Tuning a nanobody against a pyocin immunity protein

The target is a pyocin immunity protein from Pseudomonas, possibly a single domain of it, and the binder is a 125-residue nanobody. The structures here are computed, so every binding effect is a prediction and none is a measurement.

Target sequence: MTVSIIDYINGLGKRWRVLAENGTLTNQRPVGLYAGAQVLCLFPVTGVALEFDLEDEILQRVHVITQASELRGPSYQGALPGDLDGVCNKAEVRAKLGKAVKEVGPVKLSEPVGMVGGWDGFHYAMKDGEVLFLMVRYTLSDSVESITFEKARALQH

Starting nanobody: QVQLVESGGGSVQAGGSLRLSCVASGDTEYIYAIGWFRQAPGKEREGVAALFLENGRTYYADSVKGRFTVSLDNAKNTVYLQMNSLKPEDTALYYCAARFDSMFPKSVFDGFEYWGQGTQVTVSA

This is the structural model for those sequences.
């Protein structure tokens, strides 16, 4: 079975074991990347990172790197879902997704990262009516660096 | 567009206690973590403790485990750092910071975006 980025996104809220059993993922277990990590990570394809909760192993976030960098690593070369496919910069993202629910301009992150271009947050409706939160991160020149998909935090608001 | 204001610093003798407060205001929705950091004169700023807002879990640097506790009062948008059994080595300017970006730092204490101005803690022998 060919696995697409949408299959990873549809895996949000499911346990790692469910995704391994249904063929979305291999049997490679996610791992913690550093002491104190609150998530376990898998990198199923180049430019895609999956974060699972440390304790219940529920898939919490799908990260898609759209522009390679030393900070984020190599980029994902496949298609993105719907209106996101082919967007290159902040203006195109906002034209396609509308008004961001959260806007963060360029900021200095703690070392060793330094200056980054900021990010926009969007509520994004899936075809089945589920609403996700998307974090679209930008380079300092406002090109799209990465996109993170996660479930909206309606239960915590 | 998040502002963080620390308070509660002061001078105490070794073995004493202090409680620091960090009041967050502005666009606090979607904060991933609140961290406490400290910087002693002539040293680099170091992470002390973190609170992860999505699950309520905490993490502590080894130097403060068992002595410091982070807690949250959601009603007041305030994160506390309870510091017990203070040592002269804990003397530093203490900062709180907020992190929105969950994406892969190299440690718990990387990637913090917004910072307070700091509050001084002085522990005398």
């Amino acid at each position: 079975m060919t696995v697409s980025i949408i299959d990873y996104i549809n895996g949000l809220g499911k346990r790692w074991r469910v995704l391994a059993e249904n063929g979305t993922l291999t049997n490679q277990r996610p791992v913690g990347l550093y002491a104190g990590a609150q998530v376990l990570c898998l990198f199923p394809v180049t430019g895609v990172a999956l974060e699972f909760d440390l304790e219940d192993e529920i898939l919490q976030r799908v990260h898609v790197i759209t522009q390679a960098s030393e900070l984020r690593g190599p980029s994902y070369q496949g298609a993105l879902p719907g209106d996101l496919d082919g967007v290159c910069n902040k203006a195109e993202v906002r034209a396609k997704l509308g008004k961001a629910v959260k806007e963060v301009g360029p900021v200095k992150l703690s070392e060793p990262v330094g200056m980054v271009g900021g990010w926009d947050g969007f509520h994004y409706a899936m075809k089945d009516g589920e609403v996700l939160f998307l974090m679209v991160r930008y380079t300092l020149s406002d090109s799209v660096e990465s996109i993170t998909f996660e479930k909206a935090r309606a239960l915590q608001h | 567009q998040v502002q963080l204001v620390e308070s509660g610093g002061g001078s105490v003798q070794a073995g004493g206690s202090l409680r620091l407060s960090c009041v967050a205001s502005g666009d606090t929705e979607y904060i991933y973590a609140i961290g406490w950091f400290r910087q002693a004169p002539g040293k680099e700023r170091e992470g002390v403790a973190a609170l992860f807002l999505e699950n309520g879990r905490t993490y502590y640097a080894d130097s403060v485990k068992g002595r410091f506790t982070v807690s949250l009062d959601n009603a007041k948008n305030t994160v506390y750092l309870q510091m017990n059994s203070l040592k002269p080595e804990d003397t530093a300017l203490y900062y709180c910071a907020a992190r929105f970006d969950s994406m892969f730092p190299k440690s718990v204490f990387d990637g913090f975006e917004y910072w307070g101005q700091g509050t001084q803690v002085t522990v005398s022998a």

Numbering runs sequentially along each chain, without an antibody numbering scheme. The starting design leans mostly on CDR3. Its Asp101 pairs with target Arg72 and Arg137, Met103 and Phe104 lie near target Ile65 and Leu71, and the backbone around Phe112 hydrogen-bonds to target Ser110. In CDR1, Asp27 pairs with target Lys102 and Tyr30 rests on target Phe133. CDR2 adds salt bridges through Glu54 and Arg57.

Each round makes substitutions in the nanobody and compares the variant with the parent sequence, the best design up to that point.

Round 1. Is Asp27Tyr with Tyr59Ser an upgrade?

Result: No, a predicted downgrade, so the parent sequence stays. Tyr27 in CDR1 still touches target Lys102 but lacks the aspartate's salt bridge and backbone hydrogen bond. The small Ser59 in CDR2 no longer reaches target Gly36. Either loss could matter.

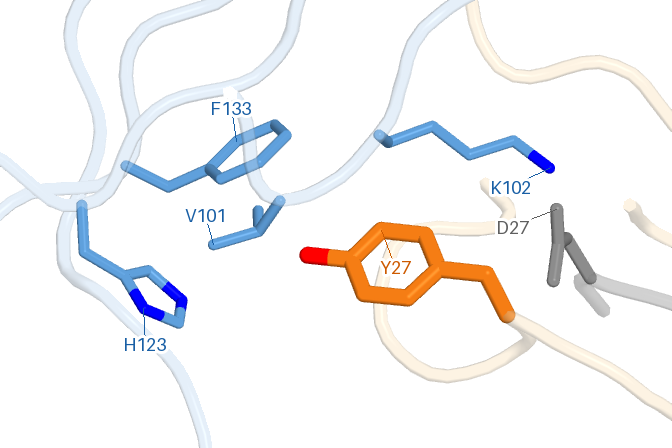
Asp27Tyr beside target Lys102, His123 and Phe133, with the old side chain gray, the new one orange and target residues blue. The close-ups each come from a single predicted structure, whose polar contacts are dashed; some don't hold up in repeat predictions, and the text doesn't count them.

Round 2. Should I expect Tyr32Phe, Phe109Tyr and Phe112Leu to boost binding?

Result: No, expect a steep decline. In the parent sequence, Tyr32 of CDR1 only grazes the target, while Phe109 and Phe112 of CDR3 hydrogen-bond through their backbones to target Ser110. The variant cannot be placed reliably, so contacts offer no explanation.

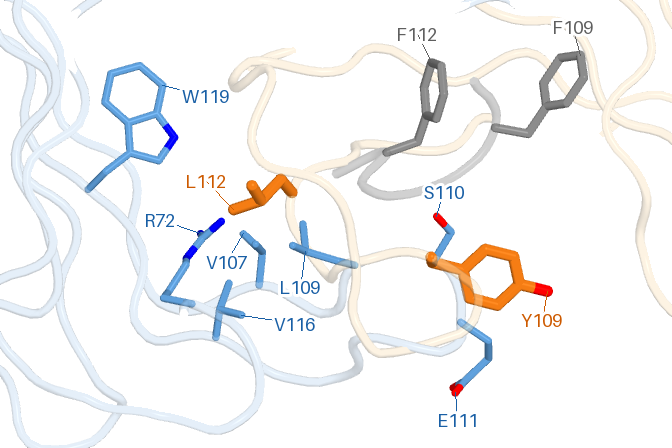
Phe112Leu and Phe109Tyr near target Leu109, Ser110 and Trp119, with the variant laid onto the earlier pose.

Round 3. If Tyr30Arg, Tyr59Arg and Val108Ile were made, would you call the result a stronger or weaker binder?

Result: Much weaker, by prediction. Arg30 gains a salt bridge to target Glu150, but loses the hydrogen bond to target His123 and puts a positive charge beside target Arg153, which may offset the gain. Arg59 moves from target Gly36 to Gln38, and Ile108 in CDR3 loses touch with target Tyr34.

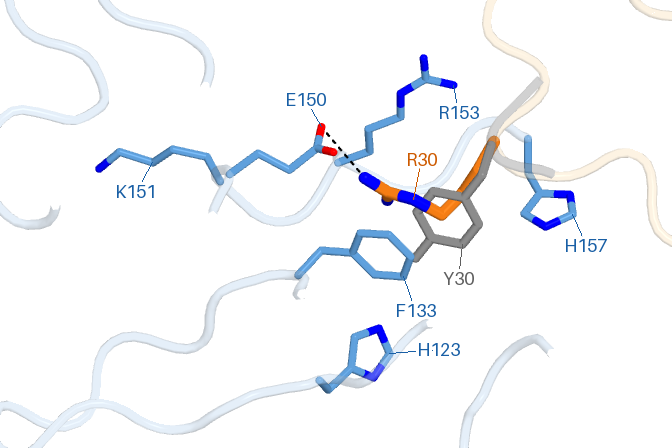
Tyr30Arg among target Phe133, Glu150 and Arg153.

Round 4. Would Met103Ile with Phe112Tyr tighten or loosen the grip on the target?

Result: Tighten it, the prediction says, and this becomes the parent sequence. The pose shifts. Met103 stretched across target His63, Ile65, Arg72 and Arg137, whereas the shorter, branched Ile103 settles against target Cys41 and His63, perhaps a snugger fit. Binder Glu54 gains a salt bridge to target Arg153. Tyr112 lacks the backbone bonds to target Ser110 in this model, so the contacts explain the gain only partly.

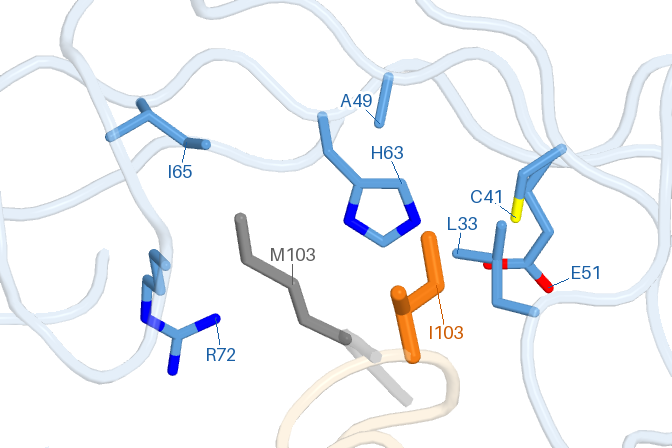
Met103Ile near target Cys41, His63 and Ile65.

Round 5. Is the Tyr30Arg, Phe104Tyr, Asp110Val variant predicted to bind the target more strongly?

Result: No, it is predicted to bind more weakly. Arg30 again sits near both Glu150 and Arg153 of the target. In a shifted pose, Tyr104 leaves target Ile65, Leu71 and Arg72 for Leu33, Ala49 and His63, possibly a poorer seat. Val110 in CDR3 adds contact with target Pro112.

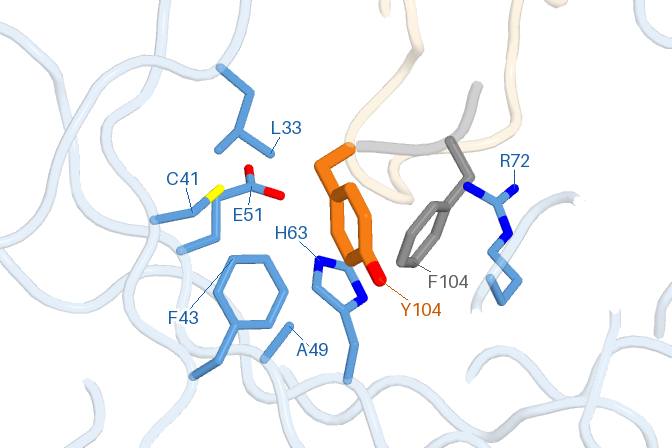
Phe104Tyr near target Leu33, Phe43 and His63, with the old binder laid onto the new pose.

Round 6. Gain, loss or no change from Tyr30Phe with Glu113Leu?

Result: A predicted loss. Phe30 keeps target Lys102 and Phe133 but slips off Arg153. In CDR3, Leu113 trades a salt bridge with target Arg137 for nonpolar contact with target Val107 and Leu109, while binder Tyr114 loses target Val104. The contacts single out no cause.

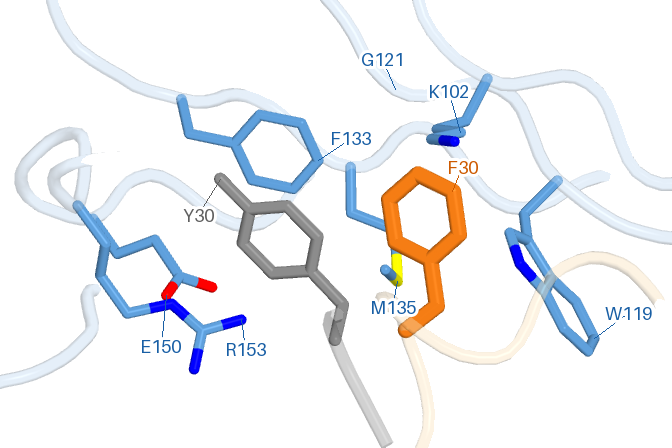
Tyr30Phe beside target Lys102, Phe133 and Arg153.

Round 7. Is Glu54Gln with Phe104Glu an upgrade?

Result: No, a large predicted downgrade. Gln54 removes a like-charge encounter with target Glu51, but exchanges salt bridges to target Arg61 and Arg153 for a hydrogen bond to Arg61. Glu104 hydrogen-bonds to target Tyr34 and vacates the patch around Phe43, Ile65 and Leu71. That greasy surface probably suits a ring far better than a carboxylate.

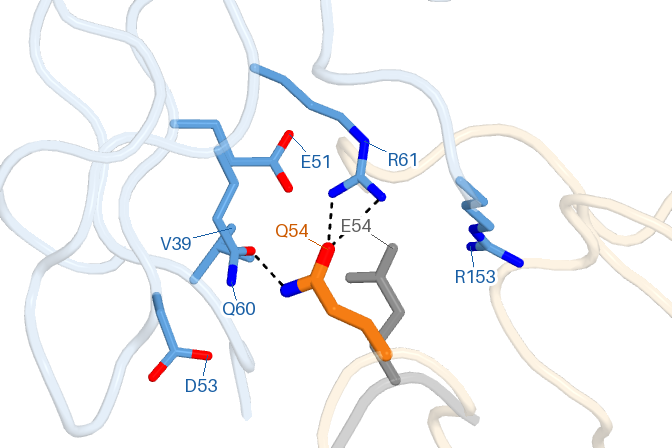
Glu54Gln near target Glu51, Arg61 and Arg153.

Round 8. Should I expect Phe104Trp, Glu113Ala and Tyr114Val to boost binding?

Result: Yes, a boost is predicted, and all three enter the parent sequence. The larger ring of Trp104 keeps target Ile65, Leu71 and Arg72 and exchanges Phe43 for Ala49 and His63, plausibly filling the site better. Ala113 rests on target Leu109, so the former salt bridge to Arg137 seems dispensable. Val114 loses the tyrosine's contacts with target Val104 and Val107, while binder Arg99 gains a hydrogen bond to target Tyr34.

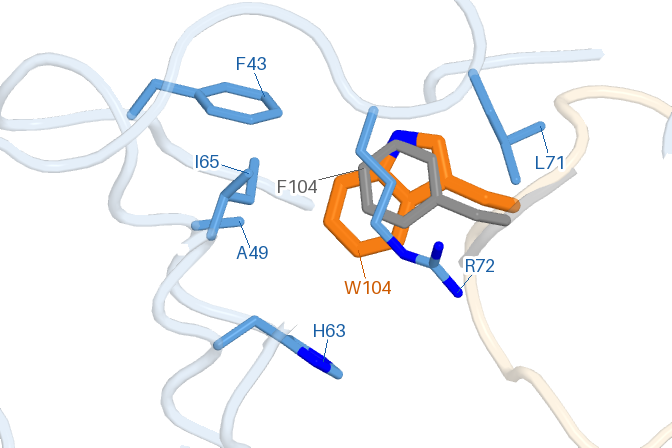
Phe104Trp among target Ala49, His63, Ile65, Leu71 and Arg72.

Round 9. If Tyr32Asn, Asp101Asn and Tyr112Phe were made, would you call the result a stronger or weaker binder?

Result: Far weaker, as modelled. Neutral Asn101 forfeits the salt bridges to target Arg72 and Arg137, the likeliest cause. Asn32 loses only glancing contacts. The backbone bonds to target Ser110, which Tyr112 makes in the current parent sequence, survive with Phe112.

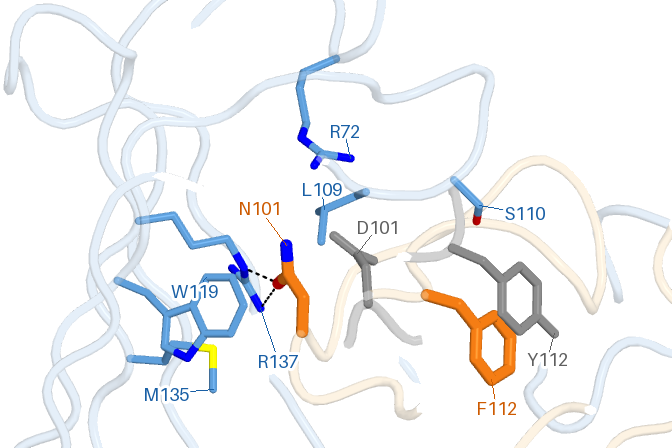
Asp101Asn and Tyr112Phe with target Arg72, Arg137 and Ser110.

Round 10. Would Ser107Asn with Val114Tyr tighten or loosen the grip on the target?

Result: It is predicted to tighten it, and both are carried forward. Restoring Tyr114 recovers contact with target Val107, and the neighboring framework residue Trp115 now meets target Ser110. Asn107 in CDR3 only brushes target Tyr34, as serine did, so the tyrosine seems the likelier contributor.

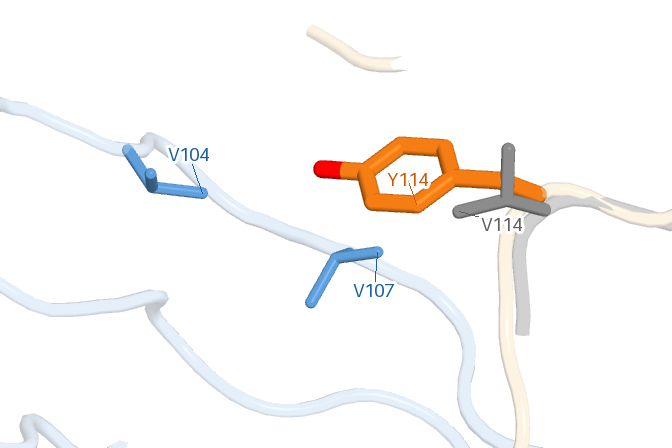
Val114Tyr beside target Val104 and Val107.

Round 11. Is the Tyr30Val, Tyr112Asn variant predicted to bind the target more strongly?

Result: No, it is predicted to bind much more weakly. Tyr30 lay against target Lys102, Phe133 and Arg153, and Tyr112 bonded to target Ser110. Removing both rings may unsettle separate anchors, but the variant's placement is too uncertain to tell.

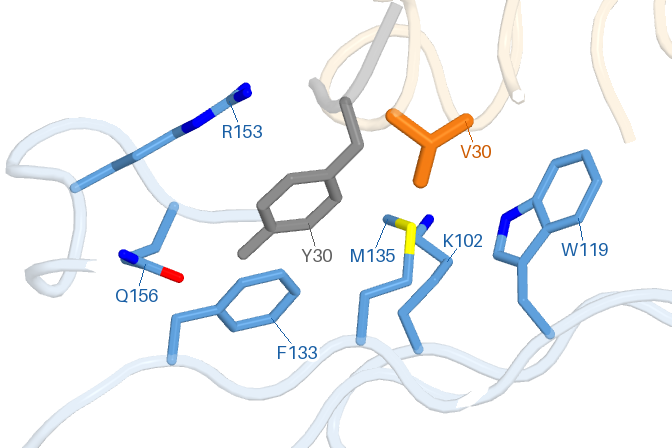
Tyr30Val near target Lys102, Phe133 and Arg153, with the variant laid onto the earlier pose.

Round 12. Gain, loss or no change from Ser102Arg with Tyr112Asn?

Result: Loss, according to the prediction. Arg102 turns serine's hydrogen bond with target Glu51 into a salt bridge, but brings its charge close to target Arg61. Asn112 loses the bonds to target Ser110, hinting that a ring helps position this backbone. The pose shifts, and binder Asp27 and Tyr30 leave target Lys102.

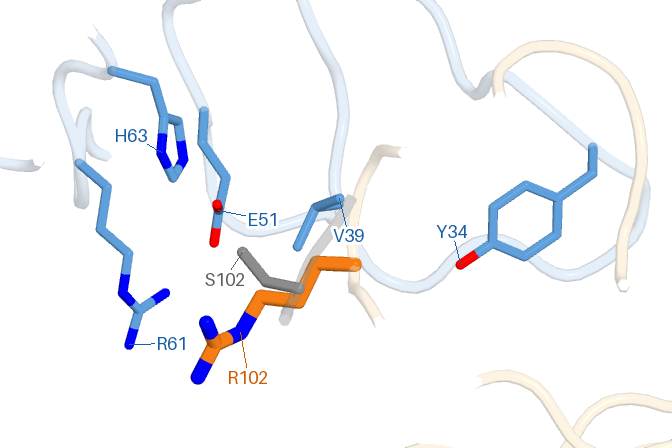
Ser102Arg near target Tyr34, Glu51 and Arg61.

Round 13. Is Phe100Leu with Pro105Lys an upgrade?

Result: No, a severe downgrade is predicted. Leu100 still meets target Trp119. Lys105 gives up proline's contacts with target Leu71 and Val113 and lands near the like-charged target Arg72, which loses its salt bridge to binder Asp101. Repulsion and a more flexible CDR3 could both contribute.

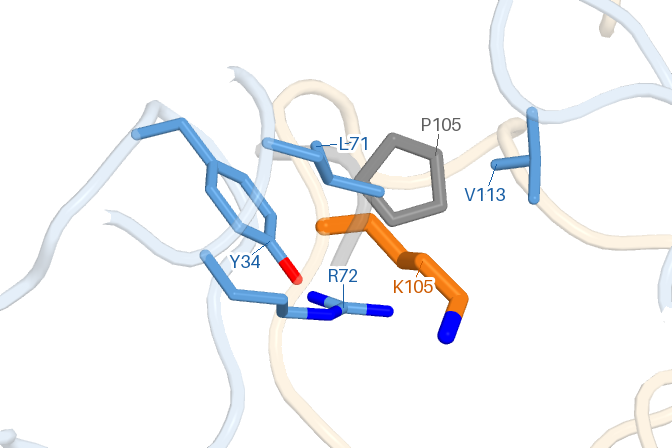
Pro105Lys near target Leu71, Arg72 and Val113.

Round 14. Should I expect Tyr30Phe with Tyr59Trp to boost binding?

Result: No, expect essentially no change, and the parent sequence stays. Phe30 keeps target Lys102, Phe133 and Arg153, and Trp59 covers target Ala35 and Gly36 as tyrosine did. The rings seem to matter more than their hydroxyls, which casts suspicion on Glu113Leu in round 6, although the parent sequence differed then.

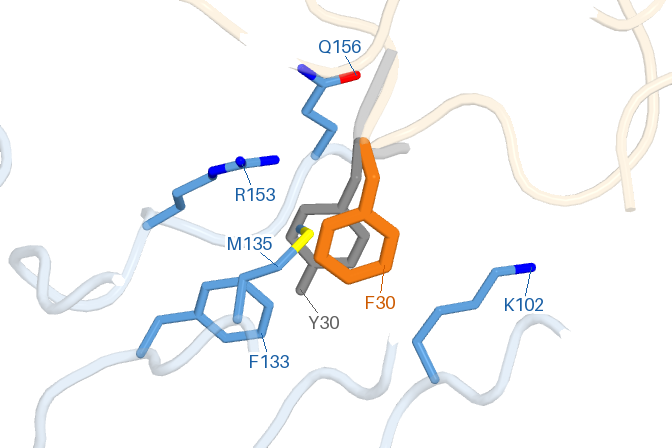
Tyr30Phe with target Lys102, Phe133 and Arg153.

Round 15. If Tyr32Pro, Ile103Val and Asn107Tyr were made, would you call the result a stronger or weaker binder?

Result: Much weaker, in the prediction. The pose shifts, and the smaller Val103 loses target Cys41, Glu51 and His63 along with a backbone bond to target Tyr34. Binder Arg99 and Ser102 also release that tyrosine. Tyr107 remains peripheral, and Pro32 makes no lasting contact but may distort CDR1, so valine cannot take all the blame.

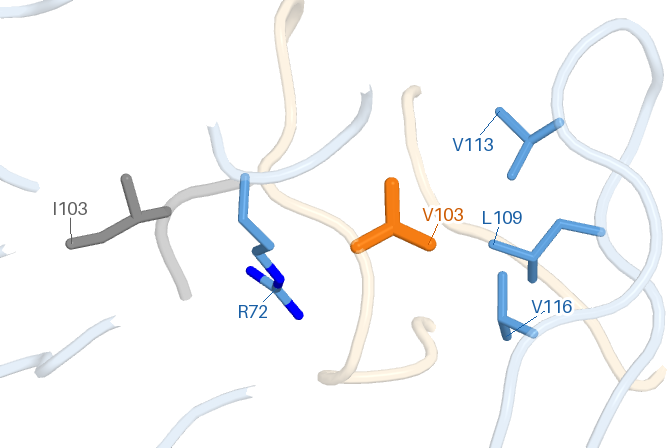
Ile103Val with target Arg72, Leu109 and Val113, the old binder laid onto the new pose.

Round 16. Would Phe100Glu with Trp104Phe tighten or loosen the grip on the target?

Result: Loosen it, as computed. Glu100 adds a salt bridge to target Lys102 and a hydrogen bond to target Trp119. However, Phe104 moves off target Ile65 and Leu71 toward Leu33 and Phe43, and binder Arg99 and Ser102 lose their bonds to target Tyr34. Tryptophan may hold the loop in place better.

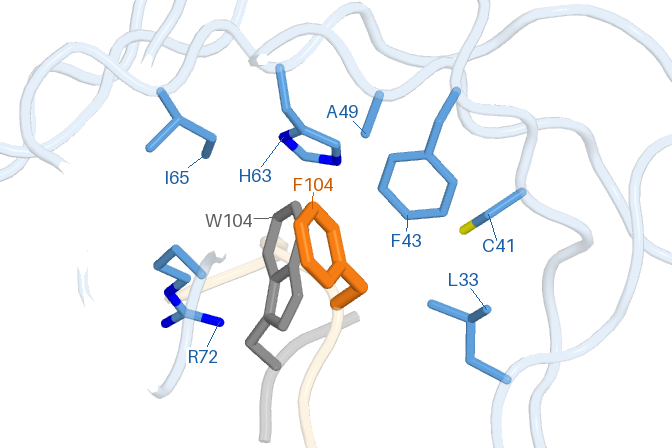
Trp104Phe among target Leu33, Phe43, His63 and Ile65.

Round 17. Is the Tyr32Met, Ser102Pro variant predicted to bind the target more strongly?

Result: No, it is predicted to bind far more weakly. Met32 gains contact with target Arg61, but Pro102 loses serine's hydrogen bonds to target Tyr34 and Glu51. Proline has neither a hydroxyl nor a backbone NH, which probably makes it a poor match for this polar spot.

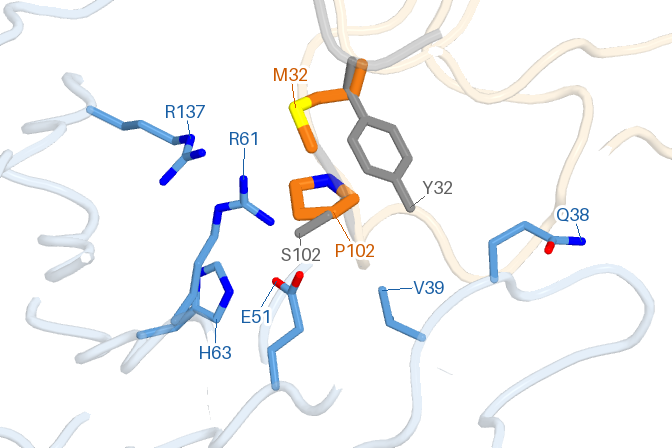
Ser102Pro and Tyr32Met near target Glu51 and Arg61.

The best design overall comes from round 10. It carries Met103Ile, Phe104Trp, Ser107Asn, Phe112Tyr and Glu113Ala, all in CDR3, and is predicted to bind far better than the start, with a confidently modelled interface.

Final nanobody: QVQLVESGGGSVQAGGSLRLSCVASGDTEYIYAIGWFRQAPGKEREGVAALFLENGRTYYADSVKGRFTVSLDNAKNTVYLQMNSLKPEDTALYYCAARFDSIWPKNVFDGYAYWGQGTQVTVSA

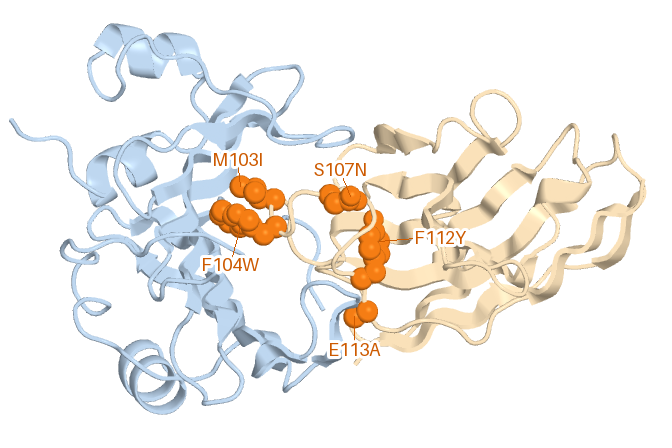
The final complex, with the target pale blue, the binder pale orange and side chains that differ from the start as orange spheres.

What does this target want from a binder? No substitution is tested alone, so each preference is an inference. The predictions favor a CDR3 with Asp101 facing target Arg72 and Arg137, and a small hydrogen-bonding Ser102 by target Tyr34 and Glu51. They favor Ile103 against target Cys41 and His63, then Trp104 and Pro105 around target Leu71. Further along the loop, they favor an aromatic residue at 112, its backbone bonded to target Ser110, and Tyr114 on target Val107. Outside CDR3, they favor aromatic rings at 30 and 59 and acidic side chains at 27 and 54.

The predictions disfavor positive charges at binder positions 30, 102 and 105, each close to a target arginine, even where a new salt bridge forms. They also disfavor a charge at 104, a neutral residue at 101 and proline at 102. Binder Tyr32 is safest left alone: it makes little contact, yet every variant that replaces it is predicted to fare far worse.